Designing a minibinder against a bacterial helix-turn-helix regulator

The binder covered a surface of this transcriptional regulator where two helical stretches and a loop brought charged side chains together with hydrophobic ones. The binding outcomes below, like the structures, were computational estimates, and none was measured.

Target sequence: MPPVNDSPPETVPLLDLSEVLDALSDETRRRILLRLMGADFCCSSFQDLGPKTRLTYHFARLQHSGLIRVTKSGRRRILSLRGEEVEDRFPGVLRSVLESMTDADAAPTREARPATEI

Starting binder, 80 residues: QPFKKIDYSGMSKEELKKAFVELNELFMENREELVKDDGFLETAESLLKELKKKGVPQNYIIGAKGLILSFKEAREKAAQ

The binder's first and second helices lay near the target's Arg35, Gly38, Phe41 and Asp48, while its fourth reached the target's Arg31, Met37 and the stretch from Arg95 to Thr102. Every swap was made in the binder, on the running best, which was initially the starting design.

1. Aspartate in place of Glu73 was predicted to weaken binding greatly. Glu73 had formed a salt bridge with the target's Arg31, and the variant could not be placed reliably. Aspartate has the same charge but is one carbon shorter, so reach may have mattered in this design.

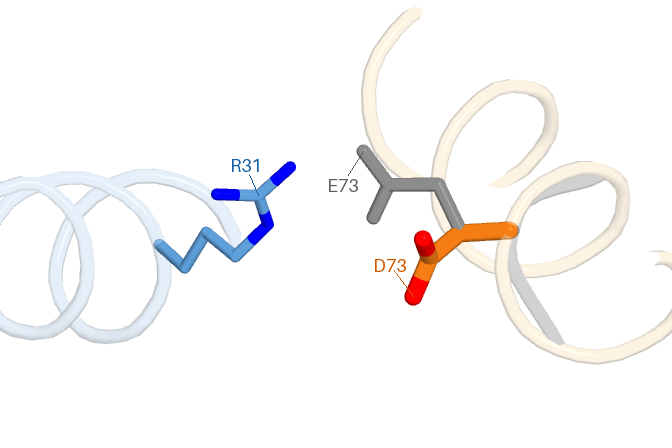
Aspartate in place of Glu73 near target Arg31, overlaid on the earlier pose, with the old side chain gray, the new one orange and target residues blue. Each close-up shows one of several predicted models, with close polar atoms joined by dashes; the discussion ignores those that don't recur across predictions.

2. Serine in place of Asn24, alanine in place of Lys65 and arginine in place of Glu73 together ranked far worse. No dependable binding arrangement emerged. Putting a positive charge opposite the target's Arg31 was a plausible cause, but the swaps were not separated.

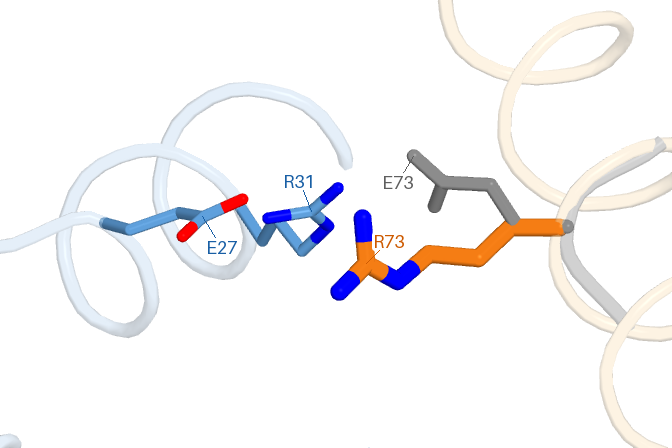
Arginine in place of Glu73, overlaid on the earlier pose, with target Glu27 and Arg31.

3. Glycine in place of Lys65 left predicted binding about the same. Lysine had rested against the target's Thr102, which glycine only grazed, suggesting that this contact contributed little.

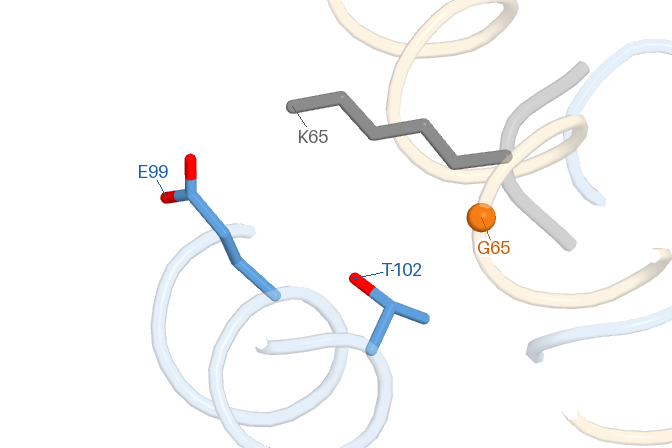
Glycine in place of Lys65, with target Glu99 and Thr102.

4. Serine in place of Asn24 ranked better and became the running best. Asparagine had merely brushed the target's Arg35, Ala39 and Phe41, whereas serine settled against Phe41. The smaller side chain may have let the helix fit the loop more closely.

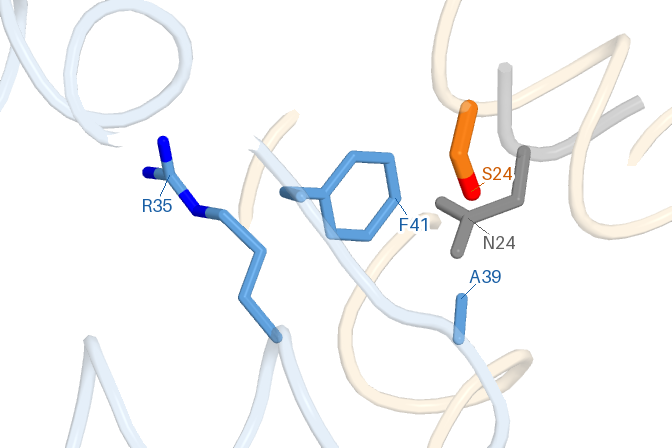
Serine in place of Asn24, with target Arg35, Ala39 and Phe41.

5. With arginine in place of Gln58, the binder was predicted to bind far worse. Glutamine had lain against the target's Arg95 and hydrogen-bonded to its Glu99. Arginine made a salt bridge to Glu99 but brought positive charge beside Arg95, and that repulsion probably outweighed the gain.

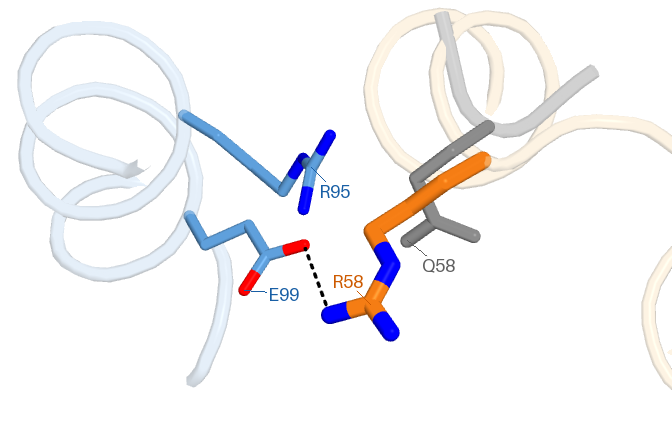
Arginine in place of Gln58, with target Arg95 and Glu99.

6. Phenylalanine in place of Ser70 was predicted to strengthen binding and was carried forward. Serine had scarcely reached the target's Arg35, while the ring packed against both Leu34 and Arg35, presumably covering their nonpolar carbons. The binder's Ile62 also gained contact with target Leu98, though Ser24 lost its packing against Phe41.

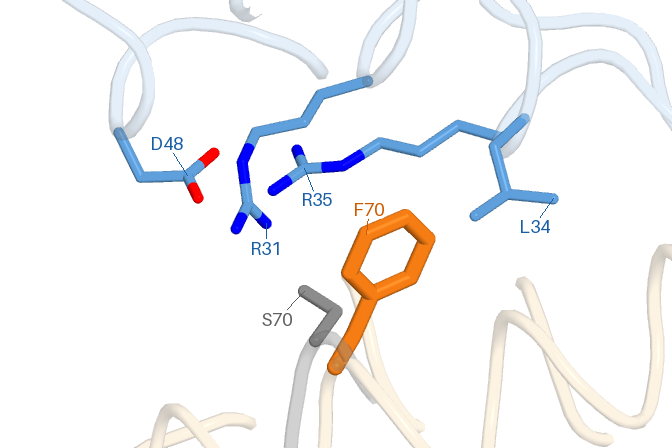
Phenylalanine in place of Ser70, with target Arg31, Leu34, Arg35 and Asp48.

7. Glutamate in place of Ile62 ranked far worse. Isoleucine had nestled among the target's Met37, Arg95, Leu98 and Glu99. The variant adopted a different pose, with the glutamate forming salt bridges to target Arg31 and Arg35 instead. The original site was probably too greasy to bury a charge.

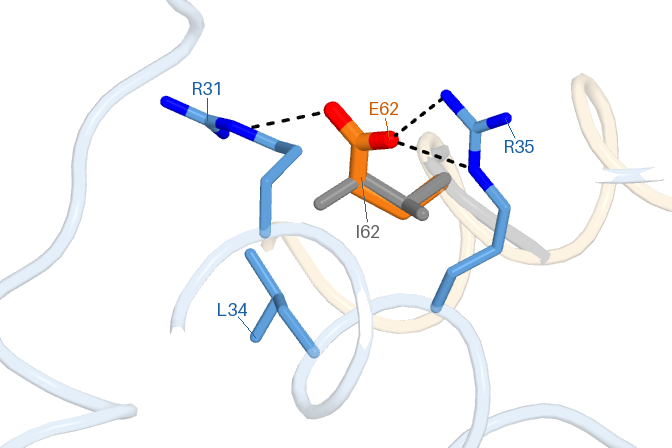
Glutamate in place of Ile62, with target Arg31, Leu34 and Arg35 and the old binder overlaid on the new pose.

8. Threonine in place of Phe20 made little difference to the ranking. The ring had touched the target's Gly38, and threonine kept no lasting contact, so that packing appeared dispensable.

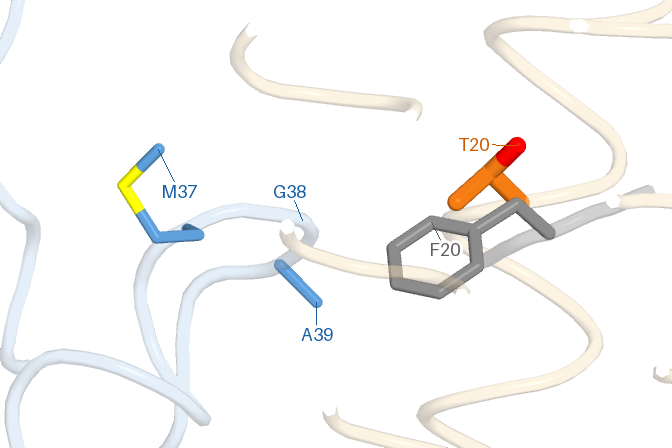
Threonine in place of Phe20, with target Met37, Gly38 and Ala39.

9. A variant with glutamine in place of Glu25, glutamate in place of Met28 and alanine in place of Val35 was predicted to bind better and became the running best. Glu25 had only skimmed the target's Phe41; glutamine packed against it and hydrogen-bonded to the backbone of target Asp40. Glu28 kept methionine's contacts with target Arg35 and Phe41 and added a salt bridge to Arg35, despite lying near the negative Asp48. Binder position 35 made no consistent contact before or after. No single swap could be credited.

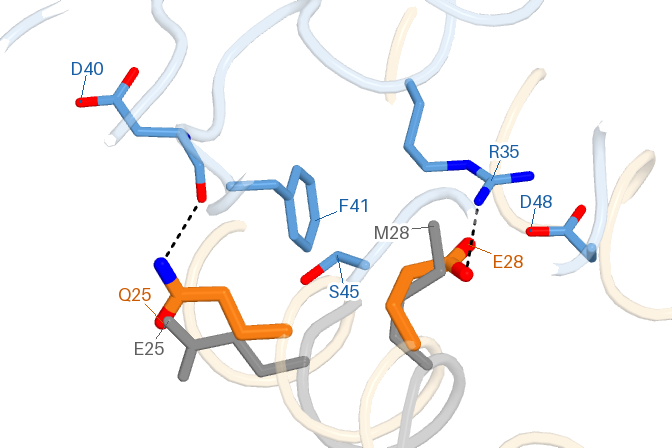
Glutamate in place of Met28 and glutamine in place of Glu25, with target Arg35, Asp40, Phe41, Ser45 and Asp48.

10. Lysine in place of the binder's Arg31 was predicted to weaken binding. It retained the salt bridge to target Asp48 and stayed near the positive Arg35, but lost arginine's packing against Asp48. The broad, flat end of arginine seemed to offer more than charge alone.

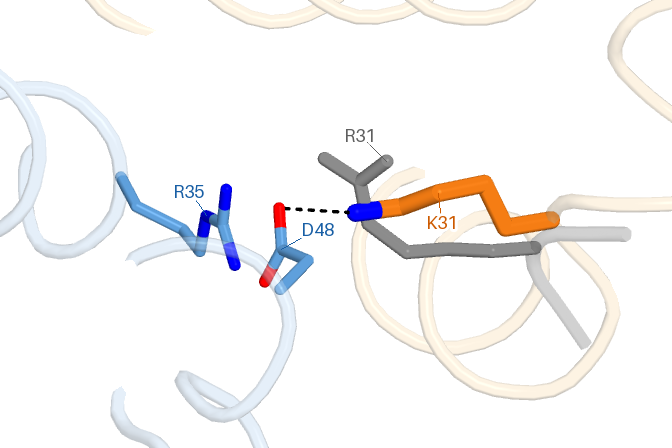
Lysine in place of binder Arg31, with target Arg35 and Asp48.

11. Leucine in place of Glu28 ranked about level with the running best. It still packed against the target's Arg35 and Phe41, shedding both the salt bridge and the like charge near Asp48, changes that may have cancelled. The binder's Gln25 lost its backbone hydrogen bond, while Val21 and Phe70 gained contact with target Ala39 and Arg31, respectively.

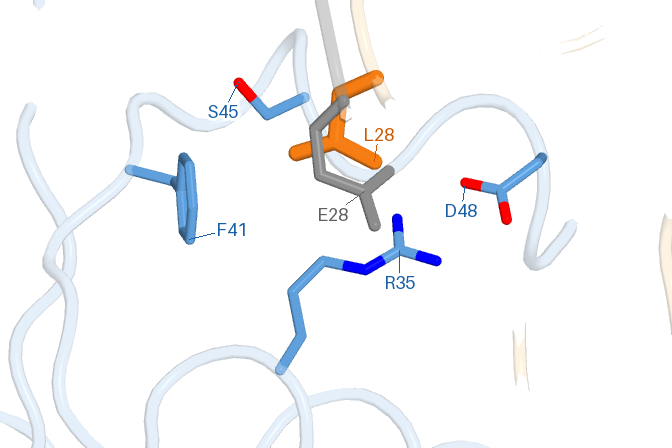
Leucine in place of Glu28, with target Arg35, Phe41, Ser45 and Asp48.

12. Predicted binding was also essentially unchanged with glutamine in place of Glu28. The amide kept the packing, replaced the salt bridge with hydrogen bonds to the target's Arg35 and Asp48, and reached Ser45 and its backbone. Position 28 apparently did not need a charge.

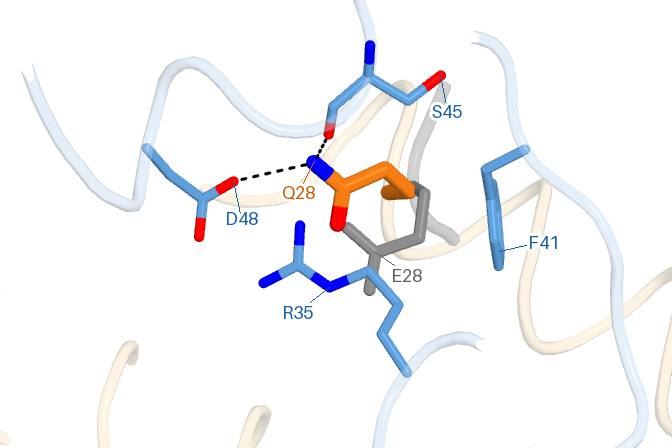
Glutamine in place of Glu28, with target Arg35, Phe41, Ser45 and Asp48.

13. Aspartate in place of Glu73, tried again, ranked about the same as the running best. The salt bridge to target Arg31 survived, and the binder's Phe70 gained contact with that arginine. Given variant 1, the swaps adopted since then may have made the interface more tolerant of the shorter acid.

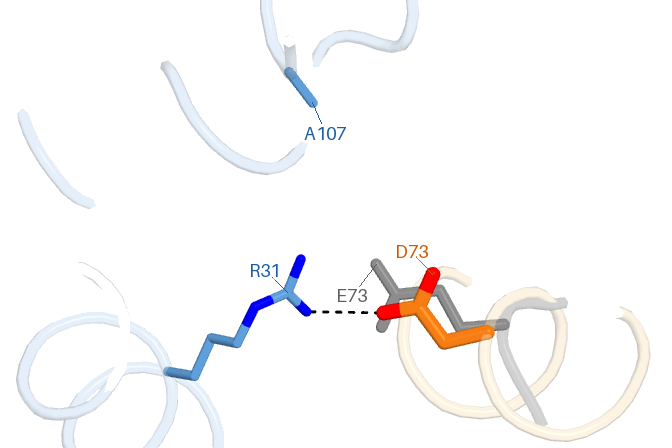
Aspartate in place of Glu73, with target Arg31 and Ala107.

14. Serine in place of Glu28, valine in place of Asn59 and tyrosine in place of Lys65 were together predicted to weaken binding sharply. Glu28 had paired with target Arg35, Asn59 had touched Met37, and Lys65 had by now formed a salt bridge with Glu99. The variant's placement was too uncertain to show which change mattered.

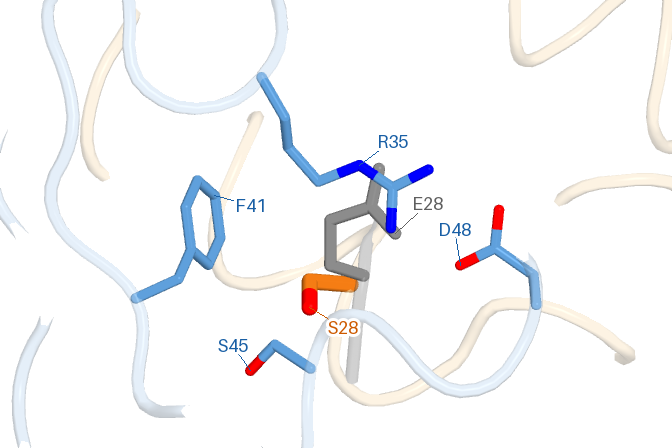
Serine in place of Glu28, overlaid on the earlier pose, with target Arg35, Phe41, Ser45 and Asp48.

15. Alanine in place of Phe70 ranked worse. Packing against the target's Leu34 and Arg35 vanished, as did the hydrogen bond from binder Gln25 to the target backbone. Together with variant 6, this suggested that the site rewarded a large nonpolar side chain.

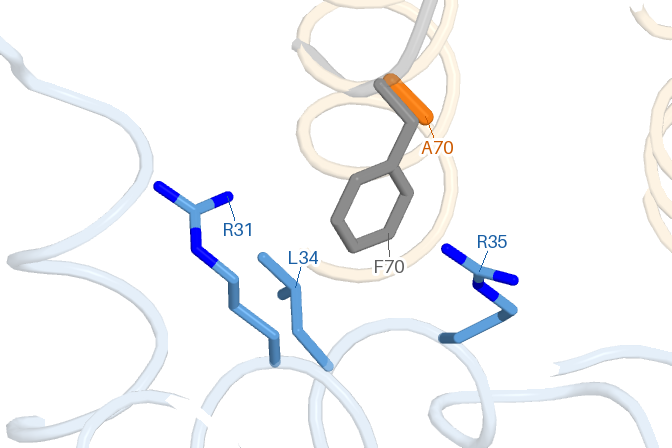
Alanine in place of Phe70, with target Arg31, Leu34 and Arg35.

16. The combination of lysine in place of the binder's Arg31, valine in place of Ala35 and leucine in place of Asn59 was predicted to bind far worse. Lysine lost the salt bridge to target Asp48, and valine, like alanine, stayed clear of the target. Leucine extended beyond target Met37 to Gly83, Glu87 and Arg95. The first helix's contacts shifted along the target loop, with Gln25 losing Asp40 and Phe41. Lysine had ranked worse alone, but the other swaps' shares were unclear.

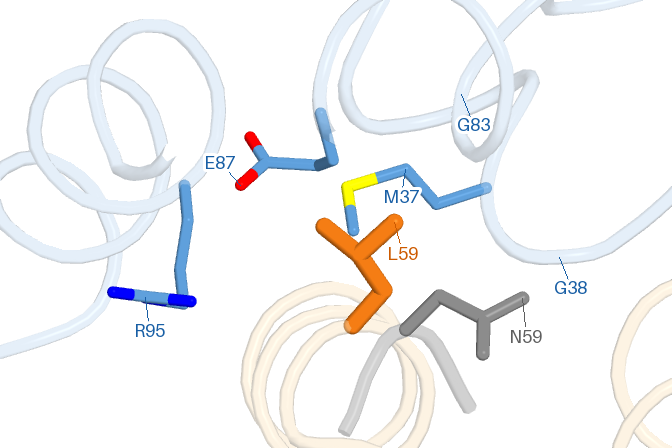
Leucine in place of Asn59, with target Met37, Gly38, Gly83, Glu87 and Arg95.

Variant 9 was the best overall, carrying Ser24, Gln25, Glu28, Ala35 and Phe70. It ranked far better than the starting design, and its interface was predicted with confidence.

Final binder: QPFKKIDYSGMSKEELKKAFVELSQLFEENREELAKDDGFLETAESLLKELKKKGVPQNYIIGAKGLILFFKEAREKAAQ

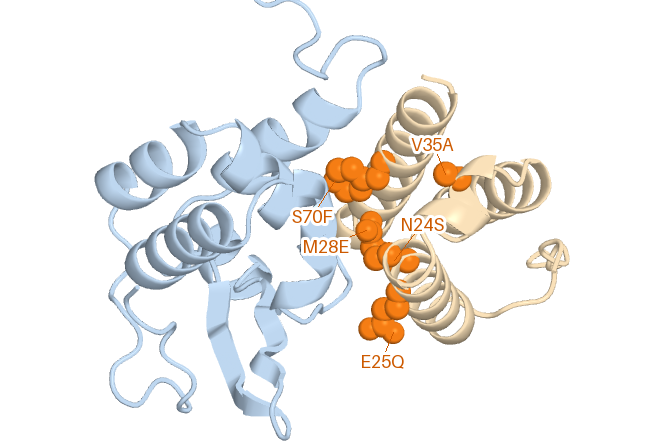
The final complex, with the target pale blue, the binder pale orange and side chains that differ from the start as orange spheres.

The predictions favored a binder with hydrophobic anchors on its fourth helix: isoleucine at 62 against the target's Met37 and Leu98, and phenylalanine at 70 against Leu34 and Arg35. Around these they favored neutral glutamine at 58 beside target Arg95 and Glu99, arginine at 31 facing target Asp48, and an acid at 73 facing target Arg31, with glutamate the safer choice. On the first helix, serine suited position 24, and glutamine at 25 belonged to a favorable combination. Position 28 accepted glutamate, glutamine or leucine, all long enough to pack against target Arg35 and Phe41, while Phe20 and Lys65 seemed replaceable when changed alone. The predictions argued against an acid at 62, arginine at 58, lysine at 31 and a small side chain at 70, even where the swap offered a salt bridge.